Substitutions in a nanobody against a PqqD family protein

The target was a PqqD family protein from Bacillaceae.

Target sequence: MKNYEYIETGNTAVVDIDGKDPVFLNETASSIIKMHINGTSLVDIKNKLMKEYSIPEGDLSEFEQQVEVTIKNFENMLESDA

Starting nanobody sequence: DVQLVESGGGLVQPGGSLRLSCAASGFTFSDYLMGWFRQAPGKEREFIGGISLDGGDAYYAVSVKGRFTISRDNSKNTLYLQMNSLRPEDTAVYYCAAFKVDPLLGIYRATYWGQGTLVTVSS

Here is the predicted structure of the unmutated complex.
């Protein structure tokens, strides 16, 4: 796993990863990733965001998938290059 | 061929102002979130701030908030950094970057970089 710095810029963030180009996170992605790197479980992240965003029941599956994909993509960015 | 070319760097006294420009070519400028970084000698790269695709929202690192203003003119394919109240610790090479949008993921990866322009703040 590569070292990184999480730099808050209001409700957004930049992640500066050693040896890789930095990434910018929008408001939703930054919220998800901040909770994730602070050790919040996937279940708790989903529950917290569902309360904050008042997600309609018909959109719950898509919302939960988005949270999972965001975390997975972040973890993939931290993997060492082959 | 993609290019980002910074200009406007130079020597300025503490308390002074400079305006940097980043001229873009070879890609659709308005489709990219743009940002400014700086790197002082012997230090790691520092994110200064960024600006949304249409220029409506700008984001700043705490170290420069209130002193620096980011703007863009999509009709001229140009990104700007207005630096006011400059301090010796603002001395660095400044470069711009273009971030590729992935709207499904909310993650924007820096794809293009400029060569940098030197700003020196000294008496």
């Amino acid at each position: 796993m590569k070292n990184y710095e999480y730099i808050e810029t209001g409700n957004t963030a930049v992640v500066d990863i050693d040896g890789k180009d930095p990434v910018f996170l929008n408001e939703t992605a930054s919220s998800i990733i901040k909770m994730h790197i602070n050790g919040t479980s996937l279940v708790d992240i989903k529950n917290k965001l569902m309360k904050e965003y008042s997600i309609p029941e018909g959109d719950l599956s898509e919302f939960e998938q988005q949270v999972e994909v965001t975390i997975k993509n972040f973890e993939n960015m931290l993997e060492s290059d082959a | 061929d993609v290019q980002l070319v910074e200009s406007g760097g130079g020597l300025v006294q503490p308390g002074g102002s400079l305006r940097l420009s980043c001229a873009a070519s070879g890609f659709t400028f308005s489709d990219y979130l743009m940002g400014w970084f700086r790197q002082a000698p012997g230090k790691e790269r520092e994110f200064i701030g960024g600006i949304s695709l249409d220029g409506g929202d700008a984001y700043y690192a705490v170290s420069v908030k209130g002193r620096f203003t980011i703007s863009r003119d999509n009709s001229k394919n140009t990104l700007y950094l207005q630096m006011n109240s400059l301090r010796p610790e603002d001395t660095a090479v400044y470069y711009c970057a273009a971030f590729k949008v992935d709207p499904l993921l909310g993650i924007y990866r820096a794809t293009y970089w400029g060569q940098g322009t030197l700003v020196t703040v000294s008496s």

All structures and binding outcomes described here were computed by a model, and none was measured.

Step 1. The substitution L105T was made in CDR3 of the starting design, where the leucine only grazed target A29. Computed binding went up, and the variant became the running best. The threonine rested against V69 and T70 on a target helix. A short, branched side chain probably fitted this surface more closely than the longer leucine could.

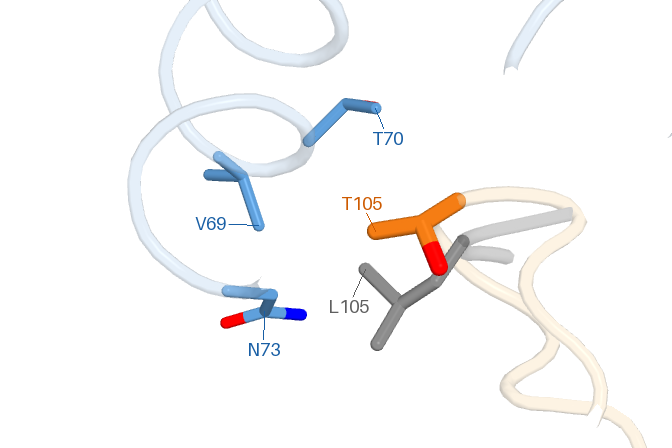
Close-up of L105T, with the old side chain in gray, the new one in orange, and target residues V69, T70 and N73 in blue. Here and below, any dashes link polar atoms that lie close in one sampled model; only those that persist from model to model count as bonds in the text.

Step 2. G106Y placed an aromatic ring on the next CDR3 residue, a glycine whose backbone formed a hydrogen bond with the backbone of target N26. The result was a predicted loss, so G106 stayed. The tyrosine kept that bond and lay against target N26 and Q66, while binder T105 gained contact with target N73. Added contact was therefore no guarantee of improvement. Glycine allows backbone angles that are costly for other residues, and the loop may have needed that freedom.

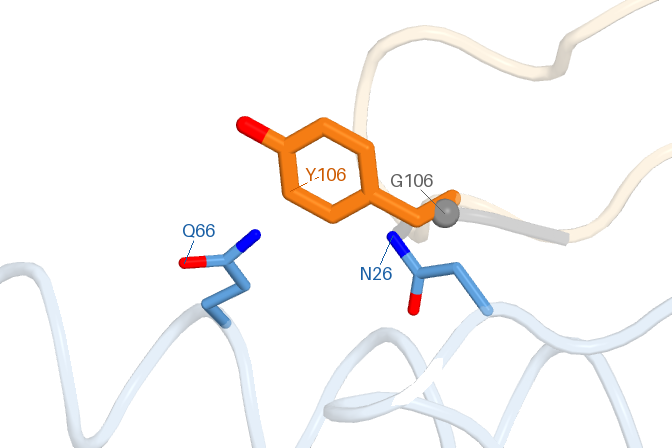
Close-up of G106Y with target residues N26 and Q66.

Step 3. A110Y enlarged a CDR3 alanine that sat against target P22 and shared a backbone hydrogen bond with it. Predicted binding was greatly reduced, and the substitution was dropped. The variant could not be placed reliably on the target, so its contacts were unknown. Where two backbones pair closely, space can be tight, and the tyrosine ring probably did not fit where a methyl group had.

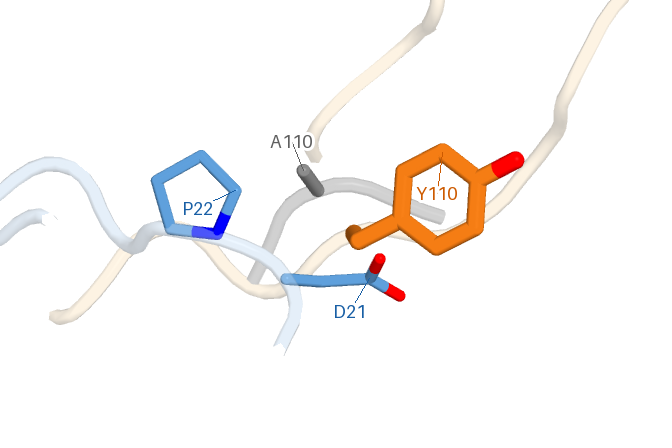
Close-up of A110Y with target residues D21 and P22.

Step 4. T105F exchanged the threonine lying against target V69 and T70 for a large hydrophobic residue. It was predicted to be deleterious, and the running best kept T105. The phenylalanine lost the hold on V69 and T70 and made only glancing contact with target A29 and Q66. As with the original leucine, hydrophobic bulk seemed to be of little use when it did not settle against the helix.

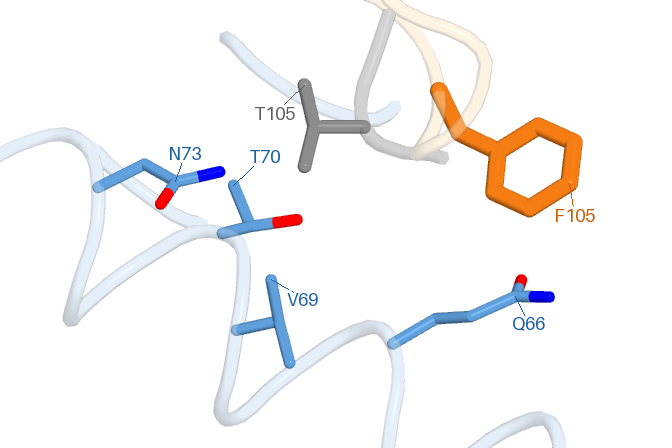
Close-up of T105F with target residues Q66, V69, T70 and N73.

Step 5. T105H put a smaller, more polar ring at the same position, again replacing the threonine that met target V69 and T70. Computed binding went down, and the threonine was retained. The histidine merely brushed target Q66. Since leucine, phenylalanine and histidine differ in polarity but are all larger than threonine, size and shape were the likelier explanation.

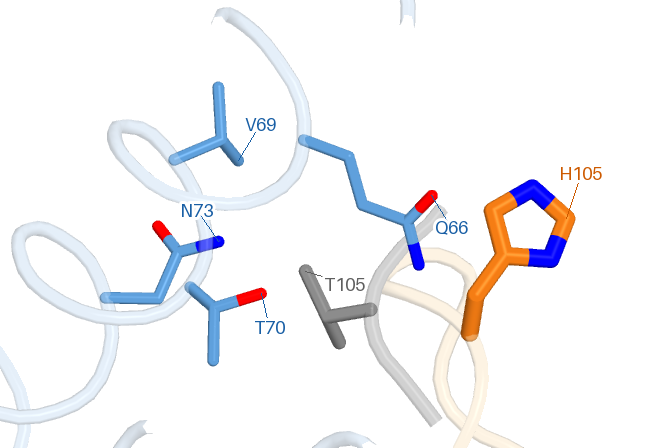
Close-up of T105H with target residues Q66, V69, T70 and N73.

Step 6. D102I replaced a CDR3 aspartate that was hydrogen-bonded to target N73. This brought a predicted gain, and I102 joined T105 in the running best. The isoleucine gave up the hydrogen bond and lightly touched target N73 and M77, while binder I107 gained contact with target T70. A charged group is costly to take out of water, and the aspartate's bond may not have repaid that cost. Better seating of the nearby loop could also have contributed.

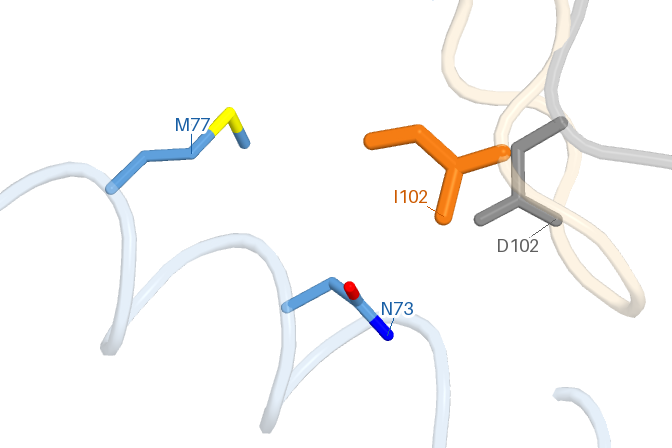
Close-up of D102I with target residues N73 and M77.

Step 7. G106M gave a long, flexible side chain to the glycine that paired with the backbone of target N26. Computed binding fell sharply, and the running best was unchanged. The methionine reached target T28, A29, I32, F63 and Q66 and made a backbone hydrogen bond to target T70, but the bond to N26 was gone. Binder T105 and I107 gained contact with target N73 and F74, respectively. The loop had apparently shifted to accommodate the side chain at the expense of its backbone pairing, which might explain why this loss was larger than with tyrosine.

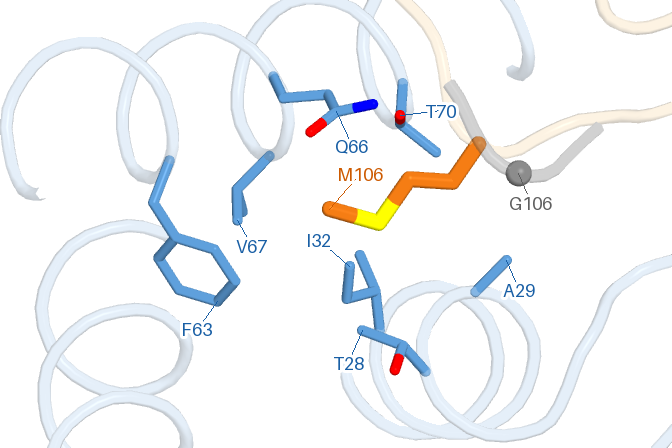
Close-up of G106M with target residues T28, A29, I32, F63, Q66, V67 and T70.

Step 8. Y108P altered a CDR3 tyrosine that both leaned on target F24 and formed a backbone hydrogen bond with it. A large predicted loss followed, and Y108 was kept. The model gave no trustworthy arrangement for this complex. Proline has no amide hydrogen to donate and restricts the backbone, so it probably disrupted pairing with the target strand, besides removing the aromatic ring.

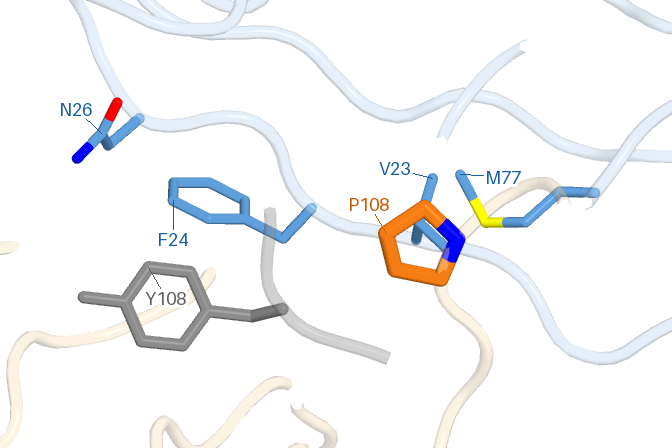
Close-up of Y108P, laid onto the earlier design's pose, with target residues V23, F24, N26 and M77.

Step 9. F99L swapped the CDR3 phenylalanine that covered target V23 and F24 for a smaller aliphatic residue. The substitution was predicted to be strongly deleterious and was not carried forward. No dependable binding geometry emerged. Leucine is also hydrophobic, so this part of the target strand seemed to require something more specific, probably the reach and flat face of the ring.

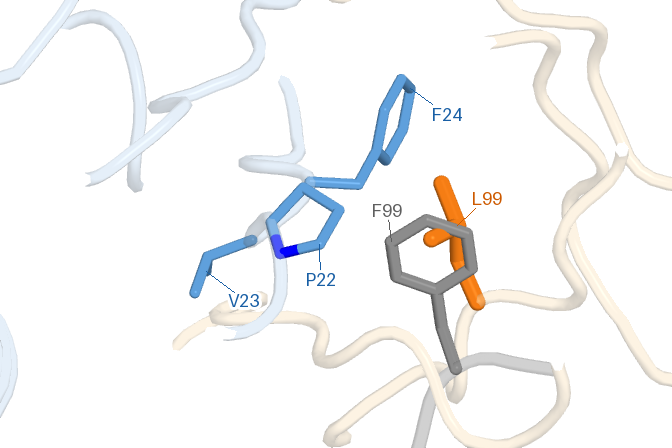
Close-up of F99L with target residues P22, V23 and F24.

Step 10. Y108F removed the hydroxyl from the tyrosine that lay against target F24 and paired with its backbone. Predicted binding was essentially unchanged, and the running best kept the tyrosine. The phenylalanine preserved both interactions with F24, although binder R45 lost its hydrogen bond to the backbone of target K20. Together with the proline result, this suggested that the backbone bond, the ring or both mattered at position 108, whereas the hydroxyl added little.

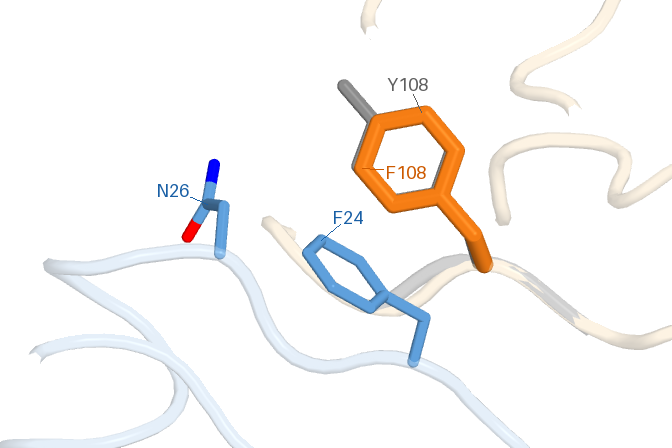
Close-up of Y108F with target residues F24 and N26.

Step 11. L104G removed a CDR3 side chain that skimmed target Q65, Q66, V69 and T70. Predicted binding improved, and G104 was carried forward with I102 and T105. The glycine stayed in faint contact with target Q66 and T70. Elsewhere, binder F99 gained contact with target P22, and binder R45 lost its hydrogen bond to the backbone of target K20. The leucine may have hindered the seating of the loop while burying little of itself, although the contacts did not settle the cause.

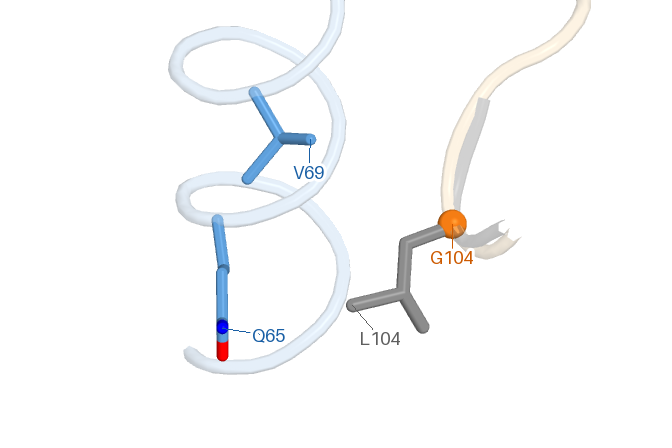
Close-up of L104G with target residues Q65 and V69.

Step 12. A58T changed a CDR2 alanine that had no persistent contact with the target. It was predicted to be neutral, so A58 remained. The threonine did not engage the target either, which probably explained the indifference. Binder F99 lost its contact with target P22 at no evident cost, a reason not to credit that contact alone for the preceding gain.

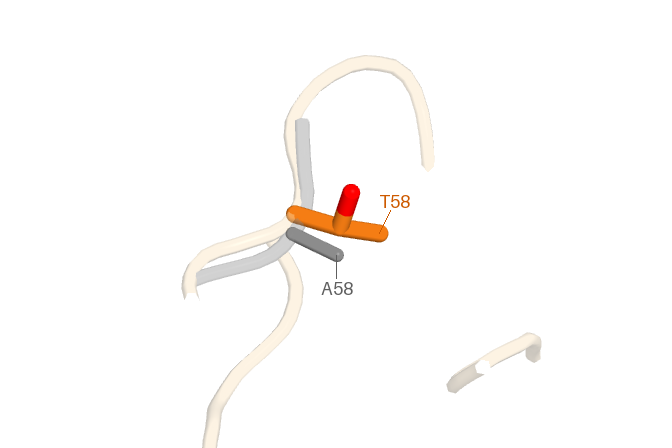
Close-up of A58T, with no target residue near enough to be drawn.

Step 13. V101R introduced a positive charge at a CDR3 valine that made no lasting contact with the target. Computed binding stayed about level, and the valine was retained. The arginine found no steady partner, and binder F99 again lost touch with target P22. Although the target is acidic overall, an extra positive charge seemed to offer nothing without a partner to pair with.

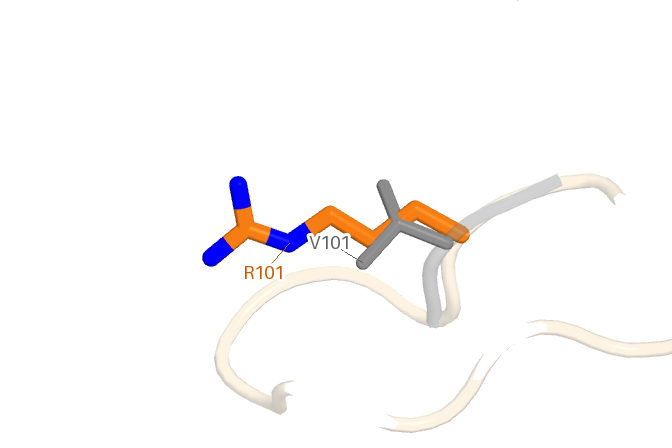
Close-up of V101R, with no target residue near enough to be drawn.

Step 14. T111L made another CDR3 position more hydrophobic, replacing a threonine that had no stable target contact. There was neither a clear predicted gain nor a loss, and the running best stood. The leucine likewise stayed off the target. The contrast with neighboring binder A110 suggested that tolerance depended on where a side chain pointed more than on its place in the sequence.

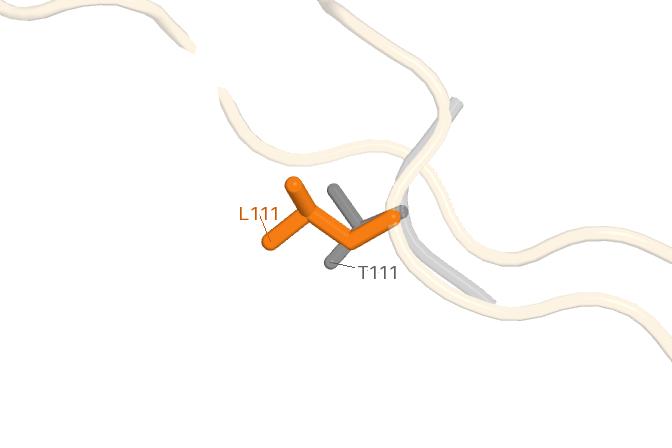
Close-up of T111L, with no target residue near enough to be drawn.

Step 15. G104H added a side chain to the glycine that lightly touched target Q66 and T70. The substitution was predicted to be neutral, and G104 was kept. The histidine made the same faint contacts, and binder E44 no longer sat near the like charge of target E5. Because histidine did about as well as glycine, the gain in step 11 probably came from removing leucine in particular, with no special need for smallness or flexibility.

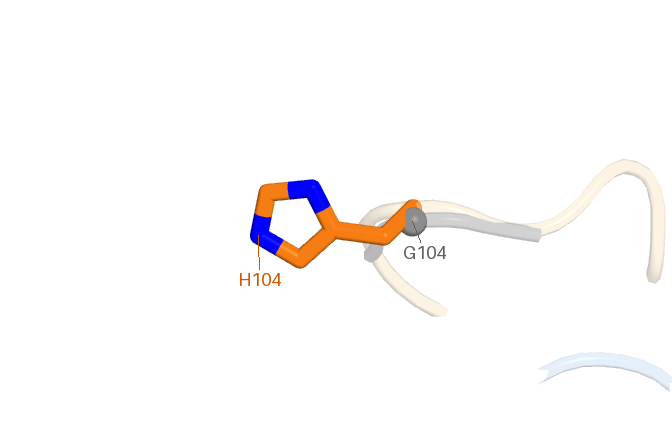
Close-up of G104H, with no target residue near enough to be drawn.

Step 16. T105H was tried again, now alongside I102 and G104, in place of the threonine resting on target V69 and T70. Predicted binding was reduced, and T105 stayed. This time the histidine lay against target T28 and made backbone hydrogen bonds to target Q66 and T70, while binder P103 gained one to target N73. Binder F99, however, lost contact with target P22 and V23. The new bonds apparently did not make up for poorer packing on both the helix and the strand.

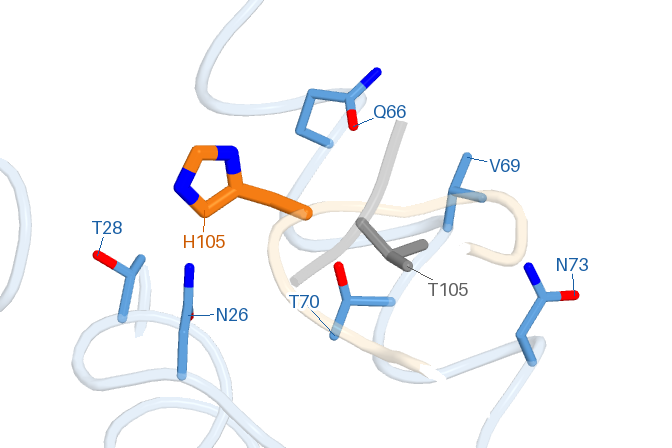
Close-up of T105H with target residues N26, T28, Q66, V69, T70 and N73.

Step 17. I102K put a positive charge in place of the isoleucine that brushed target N73 and M77. The outcome was a predicted loss, so the isoleucine remained. The lysine lay along target N73 but no longer touched M77. Isoleucine had now outperformed residues of either charge, which suggested that this site near the target's methionine preferred a nonpolar side chain.

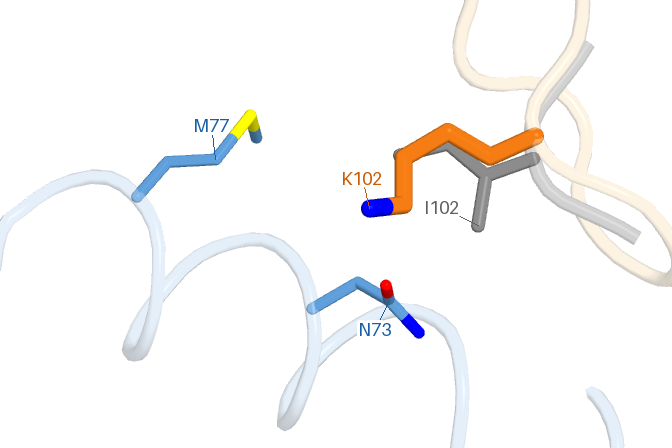
Close-up of I102K with target residues N73 and M77.

Step 18. F99S exchanged the ring that spanned target P22, V23 and F24 for a small polar side chain. Computed binding dropped steeply, and F99 was retained. As with leucine, the model could not position the nanobody with any certainty. Both results supported the inference that the phenylalanine anchored the interface by covering hydrophobic surface that smaller residues left bare.

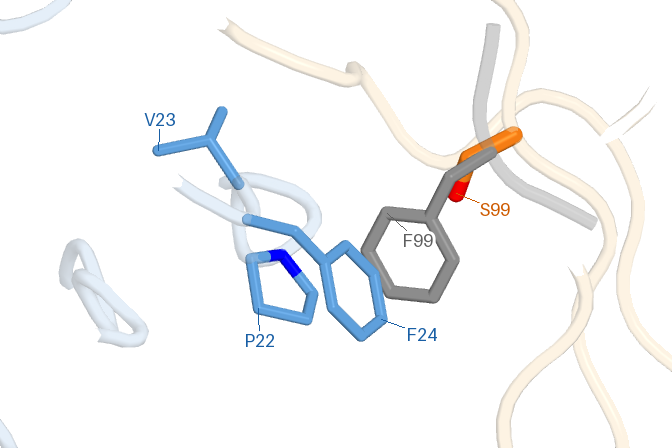
Close-up of F99S with target residues P22, V23 and F24.

The best design overall was the variant from step 11, carrying D102I, L104G and L105T. Its predicted binding was far better than that of the start, and its interface was modelled with confidence.

Final nanobody sequence: DVQLVESGGGLVQPGGSLRLSCAASGFTFSDYLMGWFRQAPGKEREFIGGISLDGGDAYYAVSVKGRFTISRDNSKNTLYLQMNSLRPEDTAVYYCAAFKVIPGTGIYRATYWGQGTLVTVSS

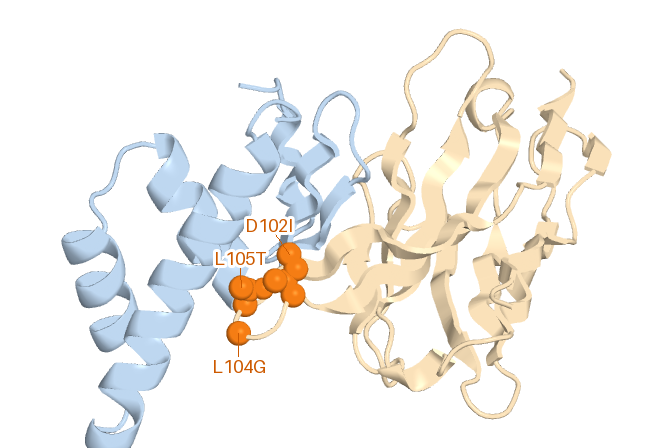
The whole final complex, with the target in pale blue, the binder in pale orange, and the side chains that differ from the start as orange spheres.

The predictions favored a binder whose CDR3 ran along target residues P22 to N26, with backbone hydrogen bonds from binder G106, Y108 and A110 to target N26, F24 and P22, respectively. Among the residues tried, this arrangement did best with glycine at 106, alanine at 110 and either tyrosine or phenylalanine at 108, together with phenylalanine at 99. Against the target helix, the predictions favored a compact threonine at binder position 105, a nonpolar isoleucine at 102, and glycine or histidine over leucine at 104.

Other binder residues completed the modelled interface but were never varied. I107 bridged target V23 and L25 on the strand and T70 and M77 on the helix, and R109 touched target V23. Binder L33 and Y59 met target F24, binder F47 covered target T9 and V14, and binder F37, R45 and W113 gathered around target P22. R45 also formed a salt bridge with target D16, and W113 a hydrogen bond with target D21.

In the binder, the predictions argued against smaller residues at 99, charge at 102, bulk at 105, 106 or 110, and proline at 108, and they were indifferent to the substitutions tried at 58, 101 and 111. Overall, they favored intact backbone pairing and closely fitting side chains over simply touching more of the target.